The target is a pentapeptide repeat-containing protein from Paenibacillaceae.

Target sequence: MARLTLFDGRNFQDRRLQIRRRGLAIRNMSAIRFDNDLSSFRLRRGNAANATLVLFSQANYQGSFRVFRGNTAIANLSNFNFNNRTSSLIFILRNLTDAQIRNIQSNARAPRGIAEIRR

Starting binder: RHKRRRVRIVTVGSAAERRRQLREGIAFAEAILEAIEDDDEDEVEITIVYGDNPNAEEVSYVVD

Backbone model:
């Protein structure tokens, strides 16, 4: 089963949020009390062929972004210049190209087919 | 179709801190559950852990 685990500490420490489902978009991380707190994460695709996590520096999928694909564990987002910088995110069980991500930013709309937490 | 949605919230600290964490965790879980209400994914699990120590307390429930 696909799984996303978010940690507010580096090295997979401190408060954590684990979501076991096939995808989720979070339009504003403050809705889950995680705005600018994300320091590490684990992404597991389970039986899916693909998984994509996109972290955005502003709410509503805006700002700069970082993309992670497949089974990924990042112990320290400082190595990506993104520690404590995530204000929205998209977790989806398919590939997203950079063009598709820019379209999401242009429309400020989550991909179809996944649930979205709104504010 | 059988939907199974579980929520687990693990709280730590004083009684007041645990009560606050539980309120926050339930509110967050309900926001997710509301967002996925029309989704027909069979199994969903949401886990929120505020700390891992011997005094941690877990609340869990299933949502229809």
């Amino acid at each position: 089963m696909a799984r996303l685990t978010l940690f507010d500490g580096r090295n997979f420490q401190d408060r954590r949020l684990q979501i076991r489902r096939r995808g989720l978009a979070i339009r504003n991380m403050s809705a889950i009390r995680f705005d600018n707190d994300l320091s590490s994460f684990r992404l597991r695709r389970g039986n899916a062929a693909n998984a994509t996590l996109v972290l955005f520096s502003q709410a509503n999928y805006q700002g700069s972004f970082r993309v992670f694909r497949g089974n990924t564990a990042i112990a320290n987002l400082s190595n990506f210049n993104f520690n404590n910088r995530t204000s929205s995110l998209i977790f989806i069980l398919r590939n997203l190209t950079d063009a598709q991500i820019r379209n999401i930013q242009s429309n400020a709309r989550a991909p179809r087919g996944i649930a979205e937490i709104r504010r | 179709r059988h939907k199974r949605r579980r929520v687990r919230i693990v709280t730590v600290g004083s009684a007041a801190e645990r009560r606050r964490q539980l309120r926050e965790g339930i509110a967050f879980a309900e926001a997710i559950l509301e967002a996925i209400e029309d989704d027909d994914e069979d199994e969903v699990e949401i886990t929120i852990v505020y700390g891992d120590n011997p005094n941690a307390e877990e609340v869990s429930y299933v949502v229809d």

All structures and binding effects here come from computation, and none has been measured.

The first variant, V44T, gives a large predicted gain. Valine in the binder's second strand only rests against target R21. Threonine is about the same size and keeps that contact, but also hydrogen-bonds to the arginine, which probably explains the benefit. This becomes the current lead.

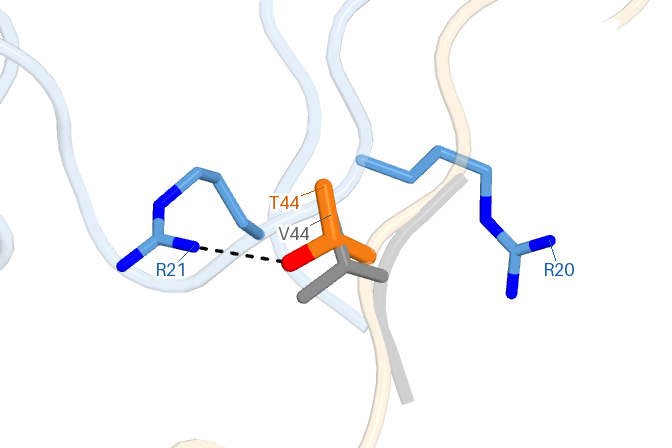
V44T beside target R20 and R21, with the old side chain gray, the new one orange and target residues blue. Only one of the repeated predictions is pictured each time, with dashes for its possible hydrogen bonds; the text counts only contacts that most of the models share.

With A31V, E34D and D42P added, predicted binding is improved, and all three are carried forward. In the binder's first helix, V31 packs against target I117, which alanine only grazed. D34 gives up a salt bridge to target R119, and loop position 42 has no lasting contact either way. Better hydrophobic packing is a plausible cause, though no change is tested alone.

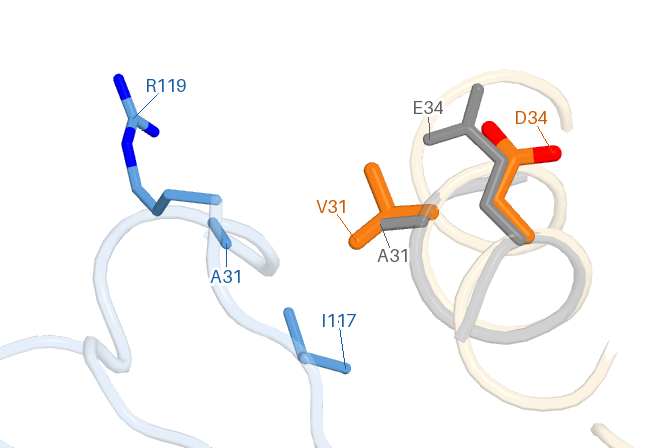
A31V and E34D with target A31, I117 and R119.

Combining E41D, E45Q and V49E has a negative predicted effect. The shorter D41 leaves target R21 and salt-bridges to R22 instead. Q45 loses its salt bridge to target R20 while E49 gains one to R16, and both keep their backbone pairing. Binder I32 also comes off target L17. The new charge pair apparently does not cover the combined cost.

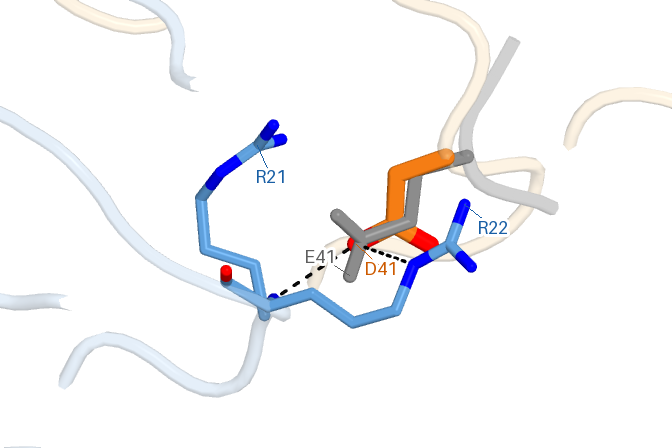
E41D next to target R21 and R22.

E41W alone produces a large predicted loss. In the current lead, this loop glutamate lies against target R21 and R22, forms a salt bridge with R21 and hydrogen-bonds to the R22 backbone. Tryptophan keeps only the packing on R22, suggesting that bulk cannot replace those polar interactions.

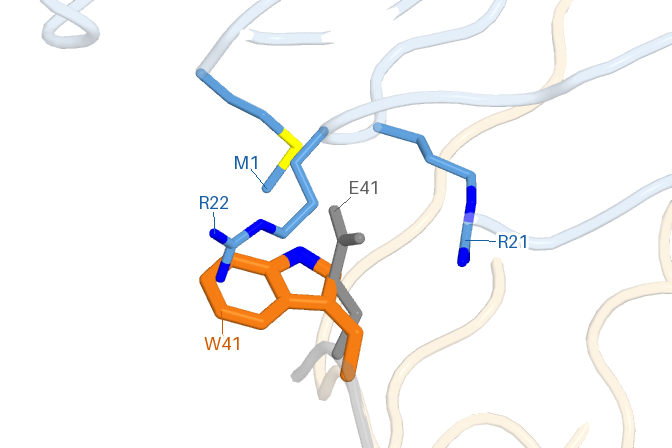
E41W with target M1, R21 and R22.

Predicted binding is essentially unchanged by E45D, and the current lead stays. Aspartate drops the salt bridge to target R20 but retains the packing and backbone hydrogen bond, so strand pairing may matter more here than the charge pair.

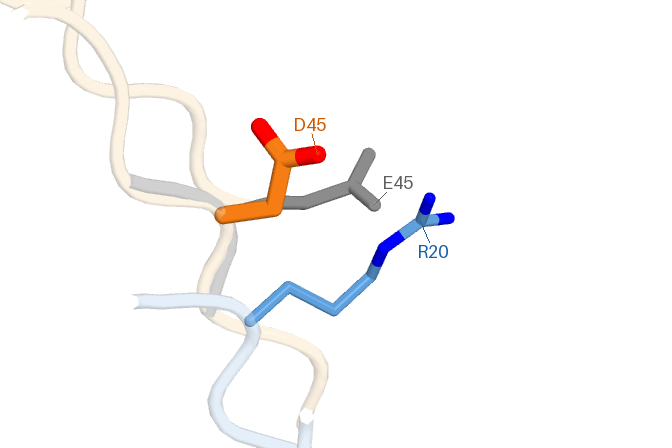
E45D alongside target R20.

The next variant carries I32N, E41Q and V49P, and predicted binding is sharply reduced. The model cannot place this binder reliably, so there are no new contacts to read. On chemical grounds, N32 puts a polar group where isoleucine met target L17, Q41 removes the charge facing R21, and P49 lacks the backbone NH that could pair with target R16.

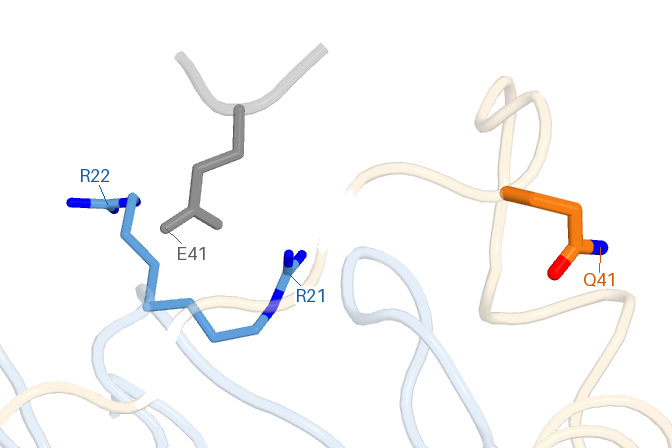
E41Q near target R21 and R22, with the variant laid onto the current lead's pose.

E24K, E41Q and I48L together bring a predicted loss. Lysine at helix position 24 loses the salt bridge to target R33, as expected for like charges. Q41 still holds the target's R22 backbone but no longer pairs with R21. L48 touches target L17 just as isoleucine did, so the two lost acids are the likelier causes.

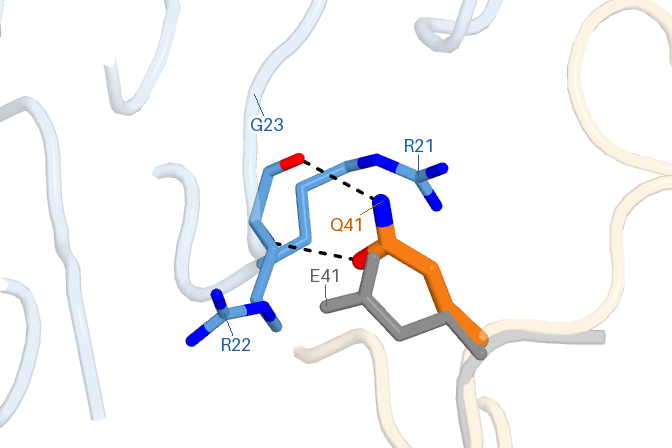
E41Q with target R21, R22 and G23.

For E24Y by itself, the predicted effect is negative. Tyrosine lies against target R33 in place of the salt bridge, and binder F28 loses contact with target A31. This arginine seems better served by a carboxylate than by a ring.

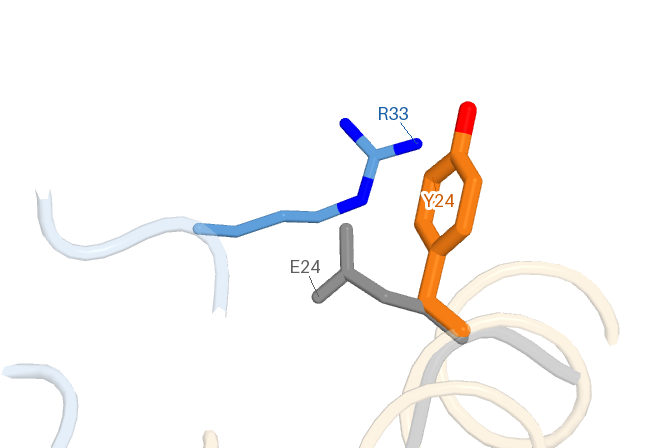
E24Y beside target R33.

A variant with E24W, T47S and V49Y shows reduced predicted binding. W24 hardly reaches target R33, while S47 and Y49 preserve the backbone bonds to target Q18 and R16. Packing thins elsewhere, as binder I32 and I48 leave target L17 and binder F28 leaves target A31. Either that or the missing salt bridge could be responsible.

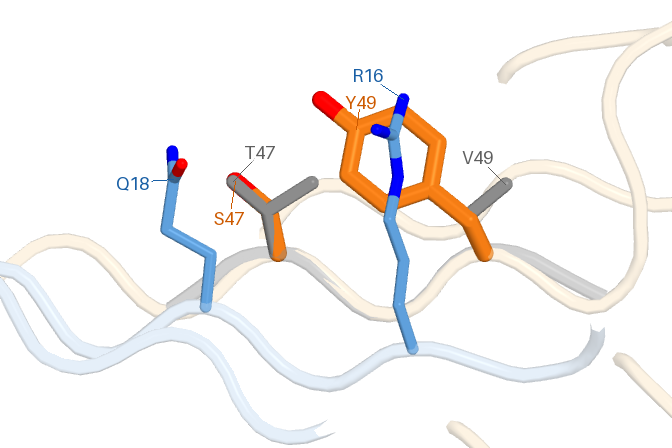
V49Y and T47S opposite target R16 and Q18.

With E41Y, the predicted effect is strongly negative. Like tryptophan, tyrosine leans on target R22 but forfeits both the R21 salt bridge and the hydrogen bond to the R22 backbone. This supports the idea that the site needs a compact polar partner.

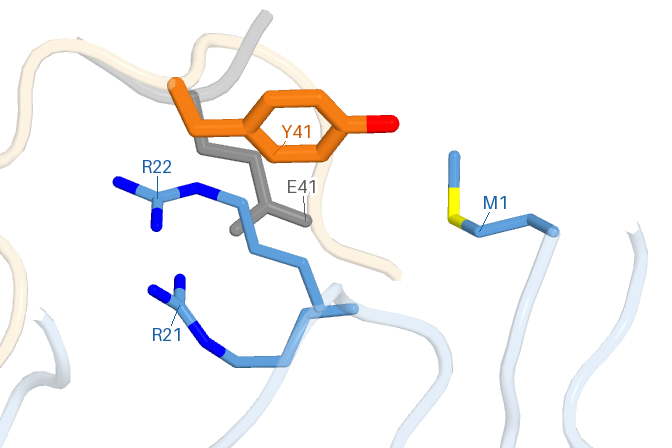
E41Y among target M1, R21 and R22.

Making V31L, A35F and E41W at once leads to a large predicted loss. F35 spreads over target A31, I117 and R119, where alanine touched only I117, but L31 loses its own hold on I117. W41 packs on target R21 and R22 without the polar bonds, and the bridge from binder E24 to target R33 disappears. Given its effect alone, E41W could account for much of this, leaving the helix changes hard to judge.

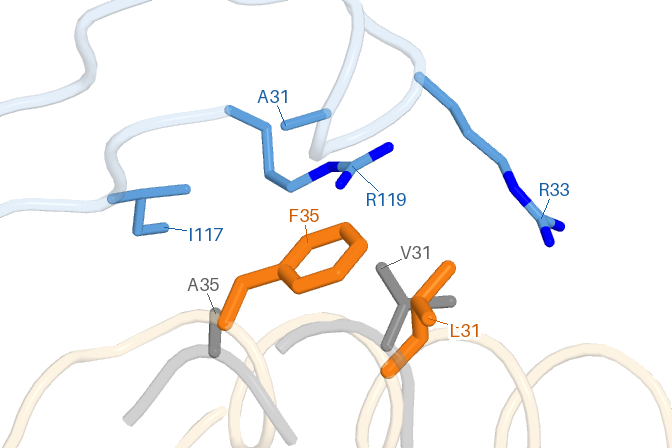
A35F and V31L with target A31, R33, I117 and R119, the old binder laid onto the new pose.

Predicted binding is reduced by F28W, E41W and E43L. The binder shifts, with W28 reaching target R15, L17 and F34 and hydrogen-bonding to the backbone of target I32. L43 trades target M1 for R22, I114 and A115, pairing with the R22 backbone, while W41 only brushes R21. These new contacts may explain why the loss is milder than with E41W alone.

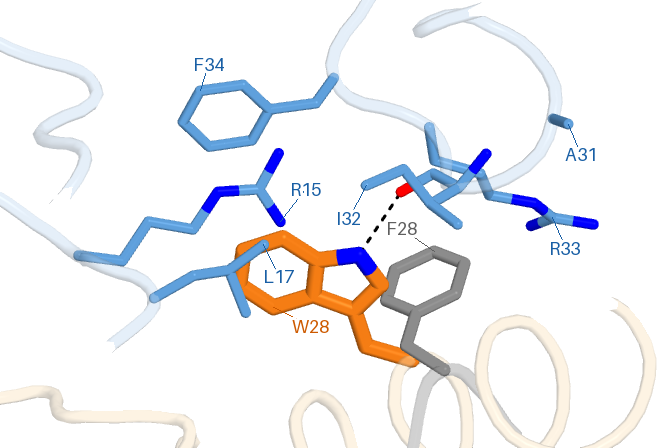
F28W amid target R15, L17, A31, I32, R33 and F34.

V31P, I48V and V49T give a predicted loss. Proline, which tends to disturb helices, gives up the contact with target I117, and the smaller V48 moves from target L17 to R15. T49 maintains the pairing with target R16, but binder E24 loses its bridge to R33. Weaker hydrophobic packing and a disturbed helix are both reasonable suspects.

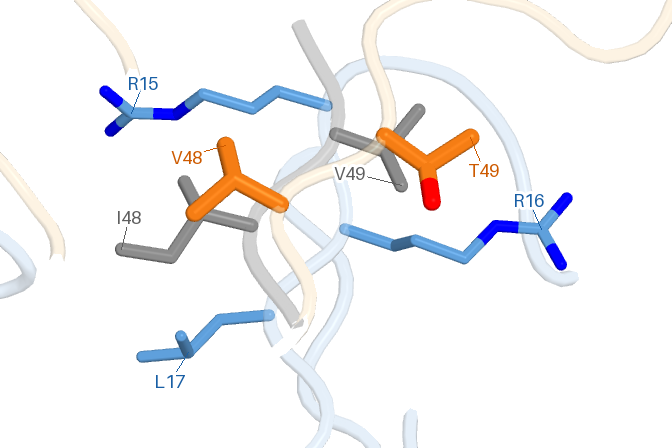
V49T and I48V with target R15, L17 and R16.

The single change F28I has a positive predicted effect and becomes the current lead. Isoleucine keeps the helix against target I32 and R33 and exchanges target A31 for L17. Binder I32 now reaches target I19, and binder E24 forms a salt bridge with target R15. The smaller, branched side chain may let the helix settle more snugly.

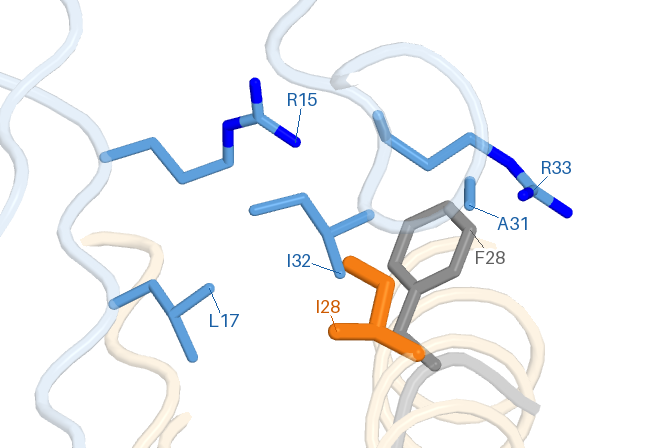
F28I with target R15, L17, A31, I32 and R33.

On this background, E41D leaves predicted binding about the same and is not kept. Aspartate retains the packing on target R21 and R22 and the bond to the R22 backbone, while its salt bridge moves from R21 to R22. Either acid appears to suit this site.

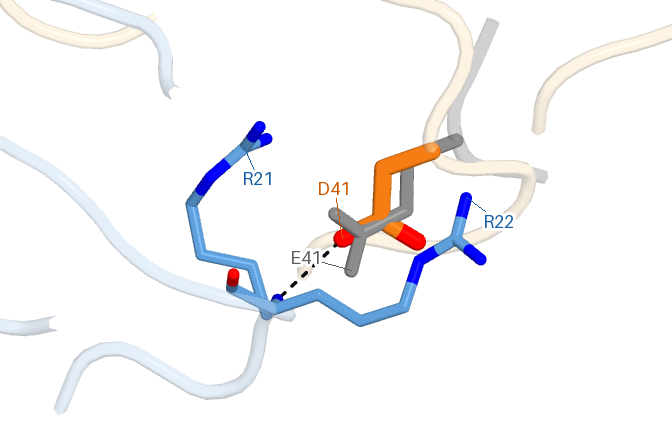
E41D beside target R21 and R22.

The predicted effect of A15P, E17Q and D39A is neutral, so the current lead stands. Binder positions 15 and 17 make no persistent target contact before or after. A39 loses a salt bridge to target R21, which may be dispensable because binder E41 and T44 already engage that arginine.

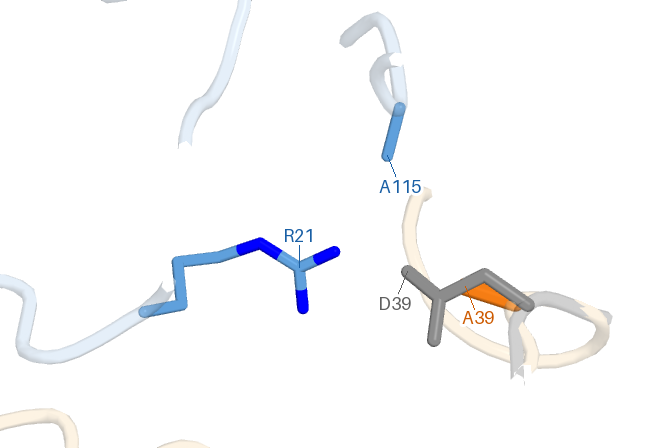
D39A near target R21 and A115.

The best design overall carries F28I, A31V, E34D, D42P and V44T, with a confidently modelled interface and a large predicted gain over the start.

Final binder: RHKRRRVRIVTVGSAAERRRQLREGIAIAEVILDAIEDDDEPETEITIVYGDNPNAEEVSYVVD

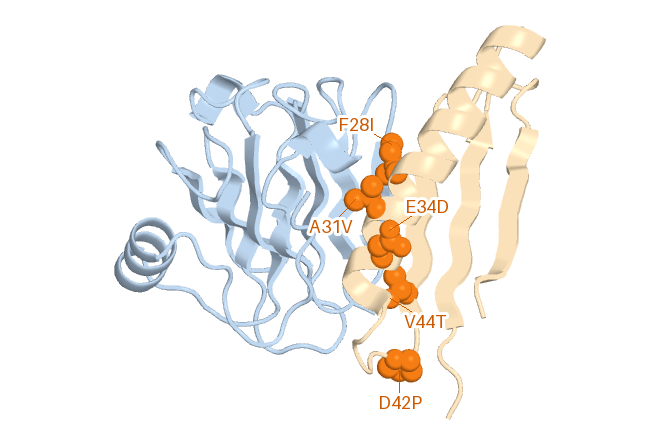
The whole final complex, with the target pale blue, the binder pale orange and side chains that differ from the start as orange spheres.

For this target, the predictions favor a binder that meets R21 and R22 with compact polar groups: a threonine at binder position 44 to hydrogen-bond with R21, and glutamate or aspartate at 41 to supply a salt bridge and hold the R22 backbone. They also favor glutamate at binder position 24, near target R15 and R33. The salt bridges from binder positions 39 and 45 look optional.

Along the binder's strand, positions 45, 47 and 49 pair through the backbone with target R20, Q18 and R16, while I48 covers target L17. On the helix, the favored side chains are medium-sized and aliphatic, with I28, V31 and I32 lying on the target's L17, I19, A31, I32 and I117. The predictions argue against aromatics at binder position 41 and against replacing the acid at 24. Less certainly, since these changes appear only in combinations, they disfavor proline at 31 or 49 and a polar residue at 32.